Student: The target is a P-II family nitrogen regulator from Bacteroidota: MRFKLIVVTVKKDLTEKVIDTAKEAGATGATIIPGRGIGGEDRKTFFGLTIEGPTDVVLFLVEEHCVRRIFEAFEKHCNIREPGVGMALTLPVDEVVGIADQIDKFKDQARDQYL

The starting nanobody, numbered sequentially, is: DVQLQASGGGSVQAGGSLRLSCVASQNVDDDFFLGWYRQVPGSQRERVALIWKDYKSLAGSVEGRFTISRDNAKNSIYLQMNNLKPEDSAVYYCRARYGPEYWGQGTQVTVSS

Here is the predicted structure of the unmutated complex.
């Protein structure tokens, strides 16, 4: 079982929509980190994006087969491709501990893709 | 603004089956998150089933017993409930979401032991 970390940076008023969309597309939970981007002289950026106003970083730990579905859901429901909305990326997870309470949900994620 | 009408509830003995239907007032296509939720008095609504495009998700408590489906031509979603248990008794609500969310008024399911 391989995991990915989905990292989403969005305007704060879009955070709930992003979380709801990801969970409906198969994510089990989310971690929210309040943030501010710092970039060029006239604008603030976060993870290299120019995002004006308050921002959140939202983290989703997911089984690898859920990523494509979740990203498609972001495109359809969150307008993530529009300028100034936010961005999403994935990182590989080499090792994880402390997920025993979630292990059955991750097994279901892997099975949902097969089924 | 989408209006949803849920139907198909009723009383059934344990082990029985029911099929819930939910009809939308407007076209709900594959881009909508469509689902069924249930609520017992004094508790929060819980998700029972969800469908988005070809992706389906069932709550663990109903997996293997319930099936969600849709018919886009009829603007309808369905919940086939088999091998019903007294714990499945609740008001069942259908939901559609595409940005805004819309809820049906609910249909009562009662399963006697």
């Amino acid at each position: 079982m391989r995991f990915k970390l989905i990292v989403v940076t969005v305007k704060k008023d879009l955070t709930e929509k992003v979380i709801d969309t990801a969970k409906e597309a198969g994510a089990t939970g989310a971690t929210i980190i309040p943030g501010r981007g710092i970039g060029g002289e006239d604008r603030k950026t976060f993870f290299g994006l120019t995002i004006e106003g308050p921002t959140d970083v939202v983290l989703f730990l997911v089984e690898e087969h859920c990523v494509r579905r979740i990203f498609e859901a972001f495109e359809k429901h969150c307008n993530i491709r529009e300028p100034g909305v936010g961005m999403a990326l994935t990182l590989p997870v080499d090792e994880v501990v402390g997920i025993a309470d979630q292990i059955d949900k991750f097994k279901d994620q892997a099975r949902d893709q097969y089924l | 603004d989408v209006q949803l009408q849920a139907s198909g509830g009723g009383s059934v003995q344990a082990g029985g089956s029911l099929r819930l239907s939910c009809v939308a007032s407007q076209n709900v296509d594959d881009d909508f998150f469509l689902g069924w939720y249930r609520q017992v008095p004094g508790s929060q609504r819980e998700r029972v089933a969800l469908i988005w495009k070809d992706y389906k998700s069932l709550a663990g408590s109903v997996e293997g017993r319930f099936t969600i489906s849709r018919d886009n031509a009829k603007n309808s979603i369905y919940l086939q409930m088999n091998n019903l248990k007294p714990e499945d008794s609740a008001v069942y609500y259908c939901r559609a979401r595409y940005g805004p969310e819309y809820w049906g008024q609910g249909t009562q399911v009662t399963v006697s032991s």

Tutor: All structures and outcomes here are computer predictions of binding, not measurements.

Student: What do the binder mutations Y55P, R97S and G99Y do in round one?

Tutor: They are predicted to be severely damaging. Originally, Tyr55 rests on target Ala25 and Arg69, Arg97 hydrogen-bonds to target Thr21 and pairs with Glu24, and Gly99 grazes target His77. The variant has no reliable placement, and no single mutation can be blamed.

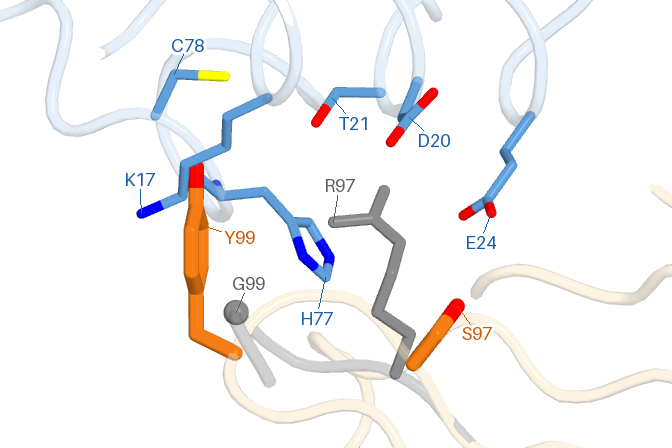
R97S and G99Y overlaid on the earlier pose near target Thr21, Glu24 and His77, with old side chains gray, new ones orange and target residues blue. These views use one predicted model apiece and draw its polar contacts as dashes; the discussion ignores those that don't recur across predictions.

Student: What about F33W, R95I and R97K?

Tutor: The modelled interaction gets much weaker. In the baseline, Phe33 lies against target Thr21, Glu24 and His77, while both arginines form salt bridges with Glu24. Crowding or lost charge could matter, but the new arrangement is uncertain.

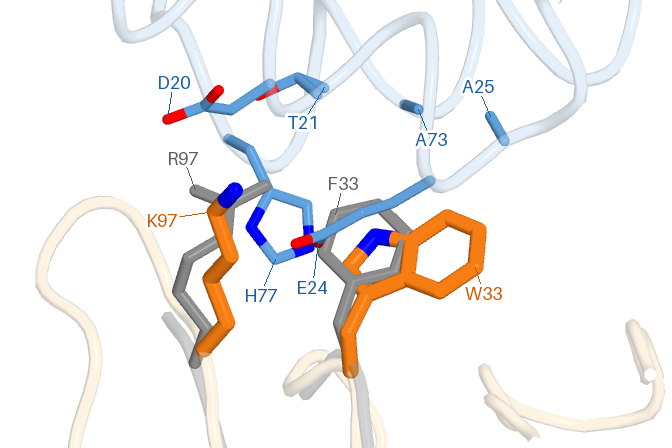
F33W and R97K overlaid on the earlier pose near target Thr21, Glu24 and His77.

Student: And Y98L, in CDR3?

Tutor: It is predicted to be tolerated, but is not kept. Leucine still packs against target His77, so tyrosine's hydrogen bond to the target Lys76 backbone seems dispensable.

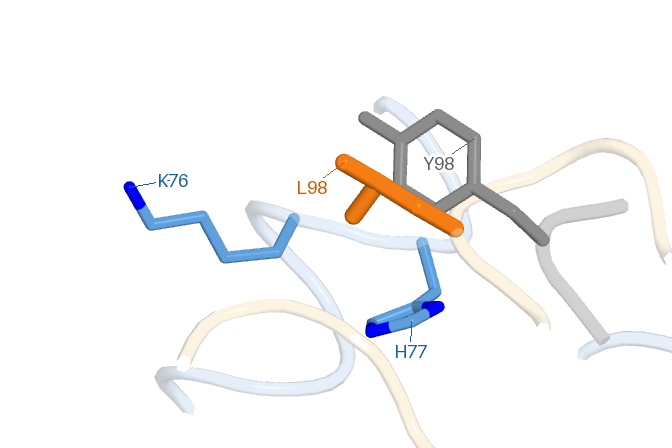
Y98L beside target Lys76 and His77.

Student: How do F33Y, K53L and Y55K fare?

Tutor: They are far inferior by the score, with no dependable pose. They add a hydroxyl to the Phe33 ring, remove a positive charge beside target Glu72 and put one near target Arg69. Any of these could hurt.

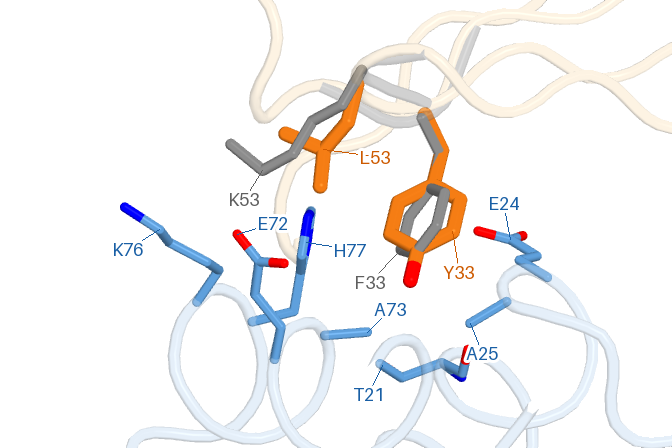
F33Y and K53L overlaid on the earlier pose near target Glu24, Glu72 and His77.

Student: What does R97N do alone?

Tutor: It is expected to reduce affinity sharply. The binder cannot be placed with confidence, plausibly because short, neutral asparagine cannot replace arginine's salt bridge to target Glu24.

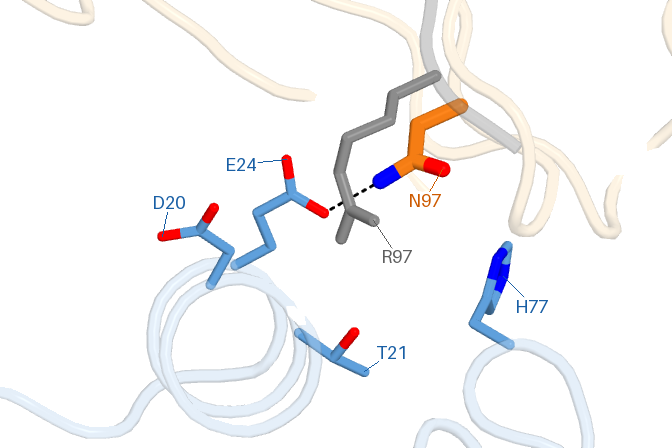
R97N near target Thr21 and Glu24.

Student: And K56R, in CDR2?

Tutor: Predicted binding is essentially unchanged, so the starting design remains the baseline. Lysine only brushes target Asp112, and arginine just skims Asp112, Gln113 and Leu115, suggesting a peripheral position.

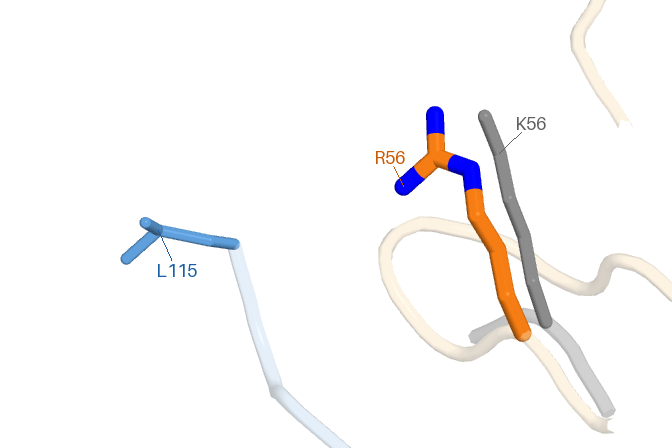
K56R near target Leu115.

Student: What happens with W52Y?

Tutor: It is predicted to strengthen binding and becomes the baseline. In CDR2, tryptophan lies against target Arg69, Glu72 and Ala73, whereas tyrosine meets Ala25, Arg69 and Ala73. The smaller ring may let the loop settle closer: binder Lys53 now packs against target Arg69, binder Asp54 forms a salt bridge with that arginine, and binder Tyr55 reaches target Glu24. Binder Glu63 loses its bridge to target Arg111.

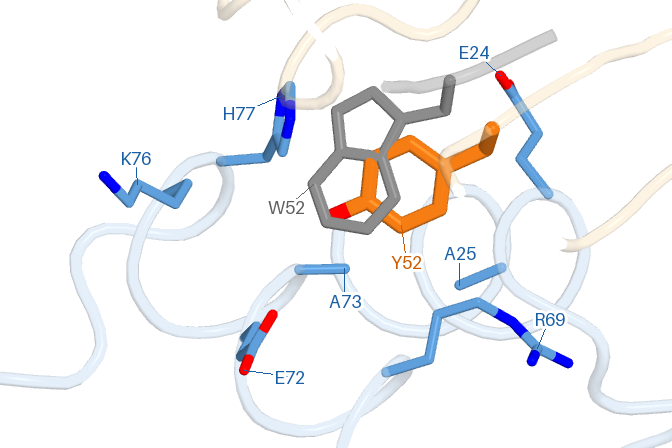
W52Y among target Ala25, Arg69, Glu72 and Ala73.

Student: And Y52R at the same position?

Tutor: The modelled interaction gets far weaker, leaving no trustworthy pose. A flexible cation probably suits neither the target's small nonpolar alanines nor its positive Arg69.

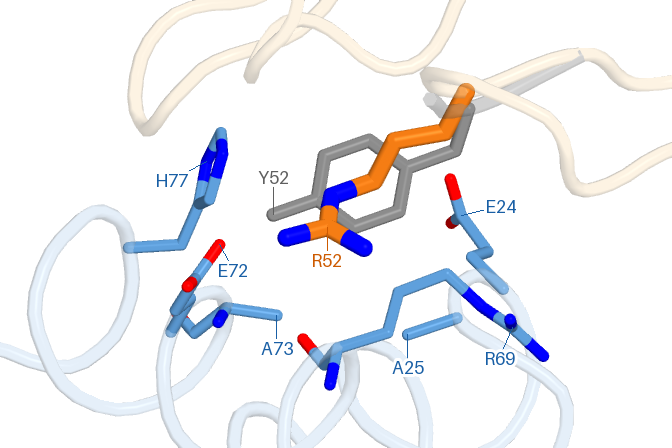
Y52R overlaid on the earlier pose near target Ala25, Arg69 and Ala73.

Student: What about G99Y by itself?

Tutor: It is inferior by the score. Tyrosine packs against target Lys17 and His77, where glycine hardly reaches His77, so the contacts do not explain the decline.

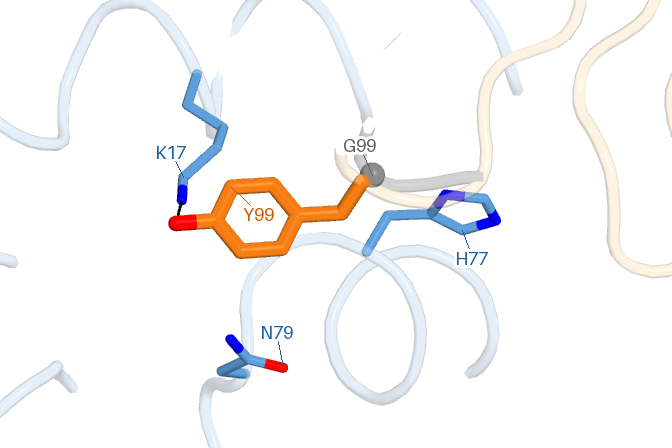
G99Y beside target Lys17, His77 and Asn79.

Student: How does R97K do alone?

Tutor: It is expected to enhance affinity and is carried forward. Lysine gives up the hydrogen bond to target Thr21 but keeps the salt bridge to Glu24, which binder Arg47 now also engages. Its smaller charged tip may fit better there. Round two's loss therefore more likely involves the other mutations, though the background differs.

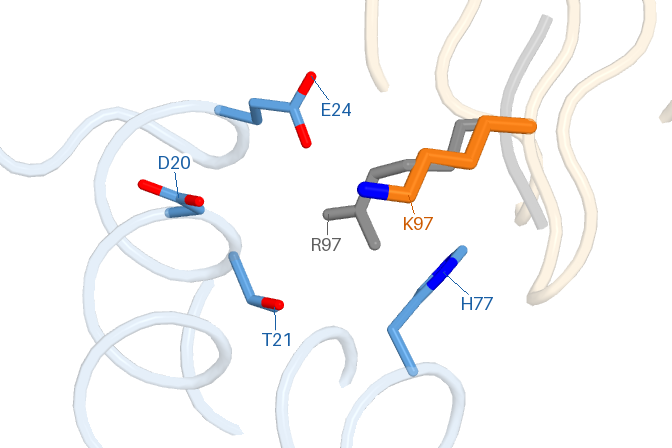
R97K near target Thr21 and Glu24.

Student: And K97H?

Tutor: That is predicted to weaken binding. The bridge to target Glu24 disappears, and histidine only grazes target His77. Being shorter and mostly neutral, it is probably a poor partner for the carboxylate.

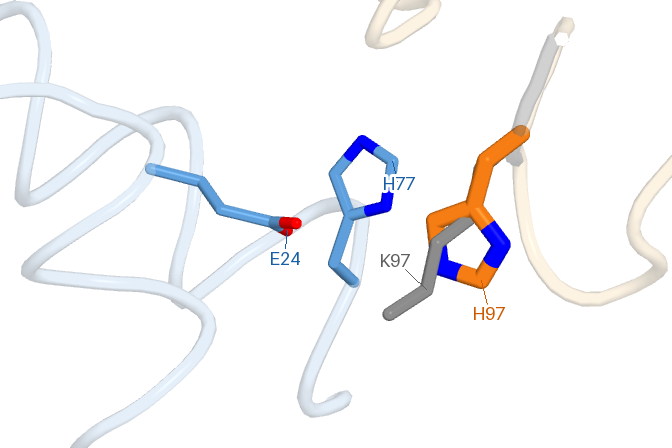
K97H near target Glu24 and His77.

Student: What does Y98R do?

Tutor: It is predicted to be highly damaging. Tyr98 leans on target Lys76 and His77, while arginine finds no lasting contact and the binder sits differently. Given leucine's earlier tolerance, this position seems to favor uncharged packing over a cation near that lysine.

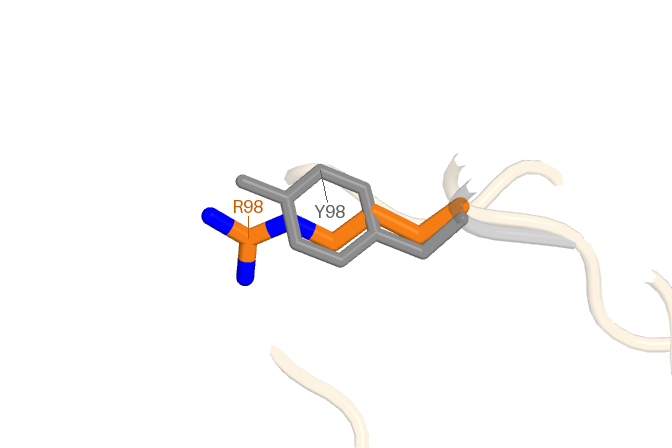
Y98R, with the old binder overlaid on the new pose.

Student: And Y55R?

Tutor: Expected affinity drops steeply. Tyr55 spreads across target Glu24, Ala25, Gly26 and Arg69, and the variant has no credible placement. Losing the flat ring and adding charge near Arg69 could both contribute.

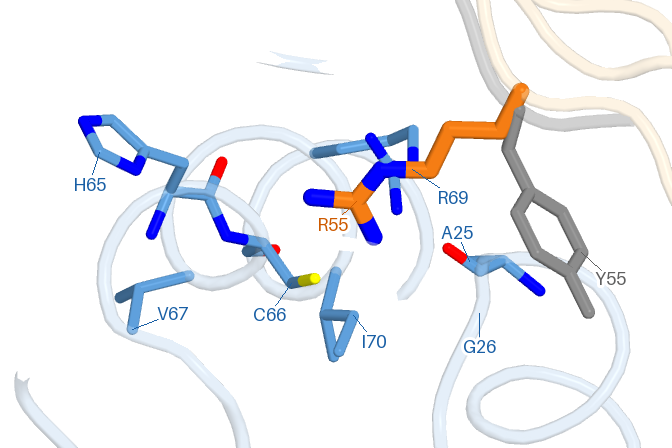
Y55R overlaid on the earlier pose near target Ala25, Gly26 and Arg69.

Student: What comes of the round with F32W, L50T and G99Q?

Tutor: The combination is superior by the score, and all three join the baseline. Binder position 32 has no stable target contact before or after. Thr50 loses leucine's packing against target Glu24, and binder Arg47's bridge goes too. Gln99, however, hydrogen-bonds to target Lys17, Asn79 and the Lys76 backbone, and rests on His77. Its amide, both donor and acceptor, suits this polar patch and may explain the gain, but no variant isolates it.

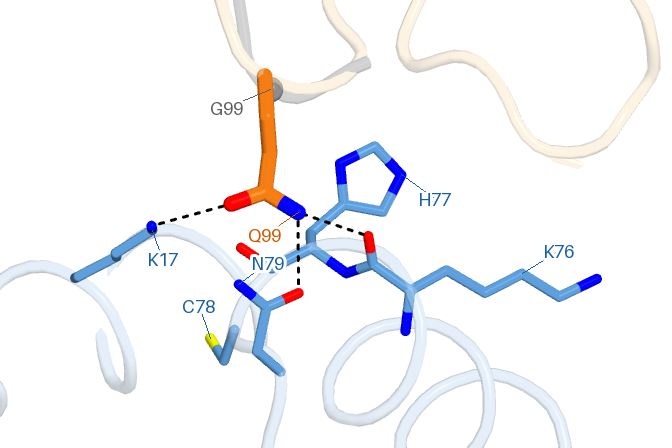
G99Q among target Lys17, Lys76, His77 and Asn79.

Student: What about R95I alone?

Tutor: It is expected to reduce affinity. Arg95 in CDR3 pairs with target Glu24, while isoleucine makes no persistent contact. Binder Lys97 apparently cannot make up for the missing charge.

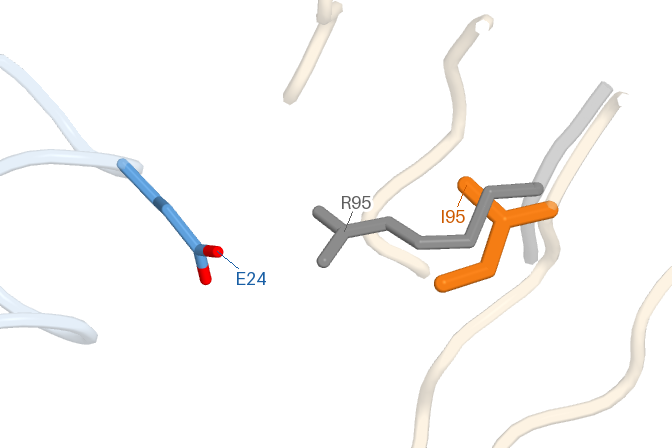
R95I near target Glu24.

Student: And Y52I?

Tutor: It is predicted to weaken binding greatly. Tyr52 by now adds a hydrogen bond to the target Ala73 backbone to its packing, whereas isoleucine merely skims target Glu24, Ala25 and Arg69. The contacts that binder Lys53, Asp54 and Tyr55 gain with W52Y also vanish, suggesting that the ring positions the loop.

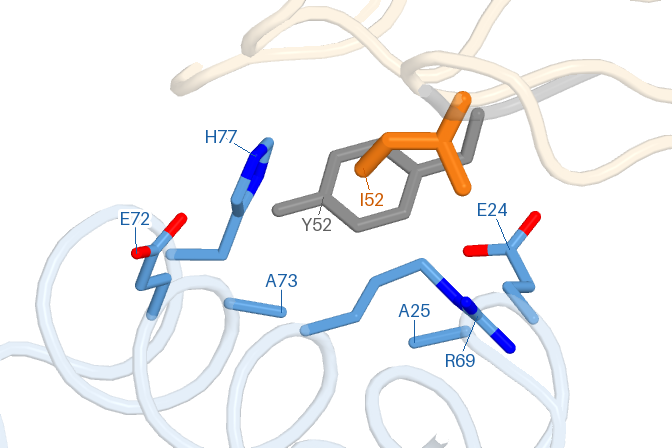
Y52I near target Glu24, Ala25, Arg69 and Ala73.

Student: How does Y52R fare on this baseline?

Tutor: It is again far inferior by the score. No convincing pose emerges, so the intervening mutations do not appear to compensate for losing tyrosine's packing and hydrogen bond.

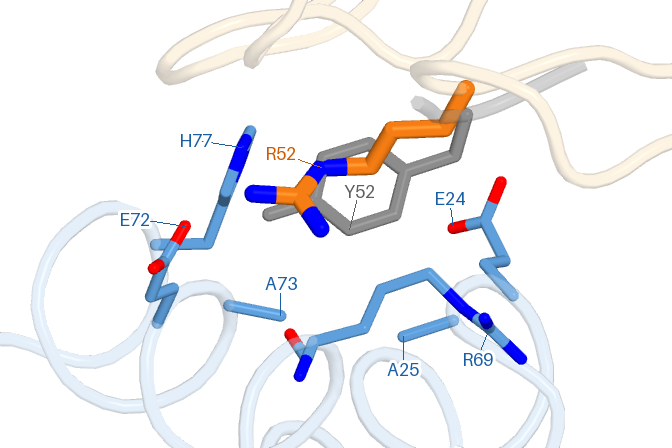
Y52R overlaid on the preceding baseline's pose near target Ala25, Arg69 and Ala73.

Student: And D31L, in CDR1?

Tutor: The modelled interaction gets weaker. Leucine keeps the backbone hydrogen bond to target His77 and packs against Glu72, removing a close pairing of negative charges. But aspartate's salt bridge and packing with target Lys76 are lost, which seems to matter more.

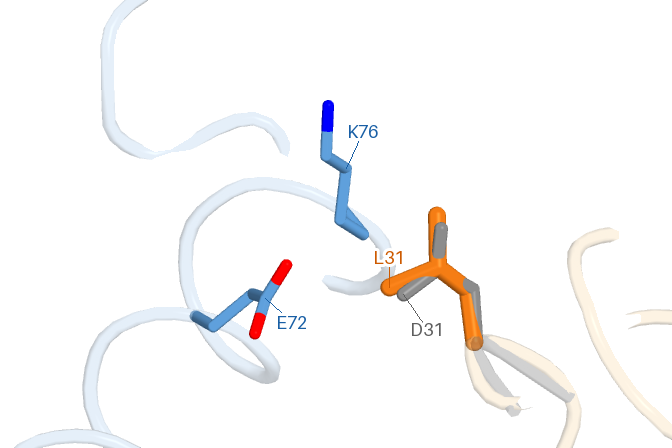
D31L beside target Glu72 and Lys76.

Student: Which design is best overall?

Tutor: The one carrying F32W, L50T, W52Y, R97K and G99Q. It is predicted to bind far better than the start, with moderate confidence in its interface: DVQLQASGGGSVQAGGSLRLSCVASQNVDDDWFLGWYRQVPGSQRERVATIYKDYKSLAGSVEGRFTISRDNAKNSIYLQMNNLKPEDSAVYYCRAKYQPEYWGQGTQVTVSS

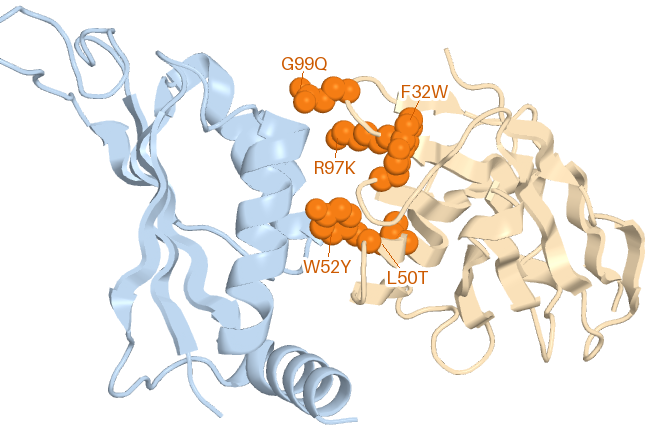
The final complex, with the target pale blue, the binder pale orange and the mutated side chains as orange spheres.

Student: What does this target want from a binder?

Tutor: The predictions favor tyrosines at binder positions 52 and 55, covering the patch around target Ala25 and Arg69. Around them they favor complementary charges: binder Arg95 and Lys97 for target Glu24, and binder Asp31 for target Lys76. Binder Lys53 and Asp54 pair with target Glu72 and Arg69, and binder Phe33 packs against target Thr21 through to His77's side of the site, though none of these three is tested alone. Near target His77, binder position 98 accepts tyrosine or leucine, and glutamine appears to suit 99.

The predictions argue against arginine at 52, 55 or 98, isoleucine at 52, tyrosine at 99, and removing the charge at 31, 95 or 97.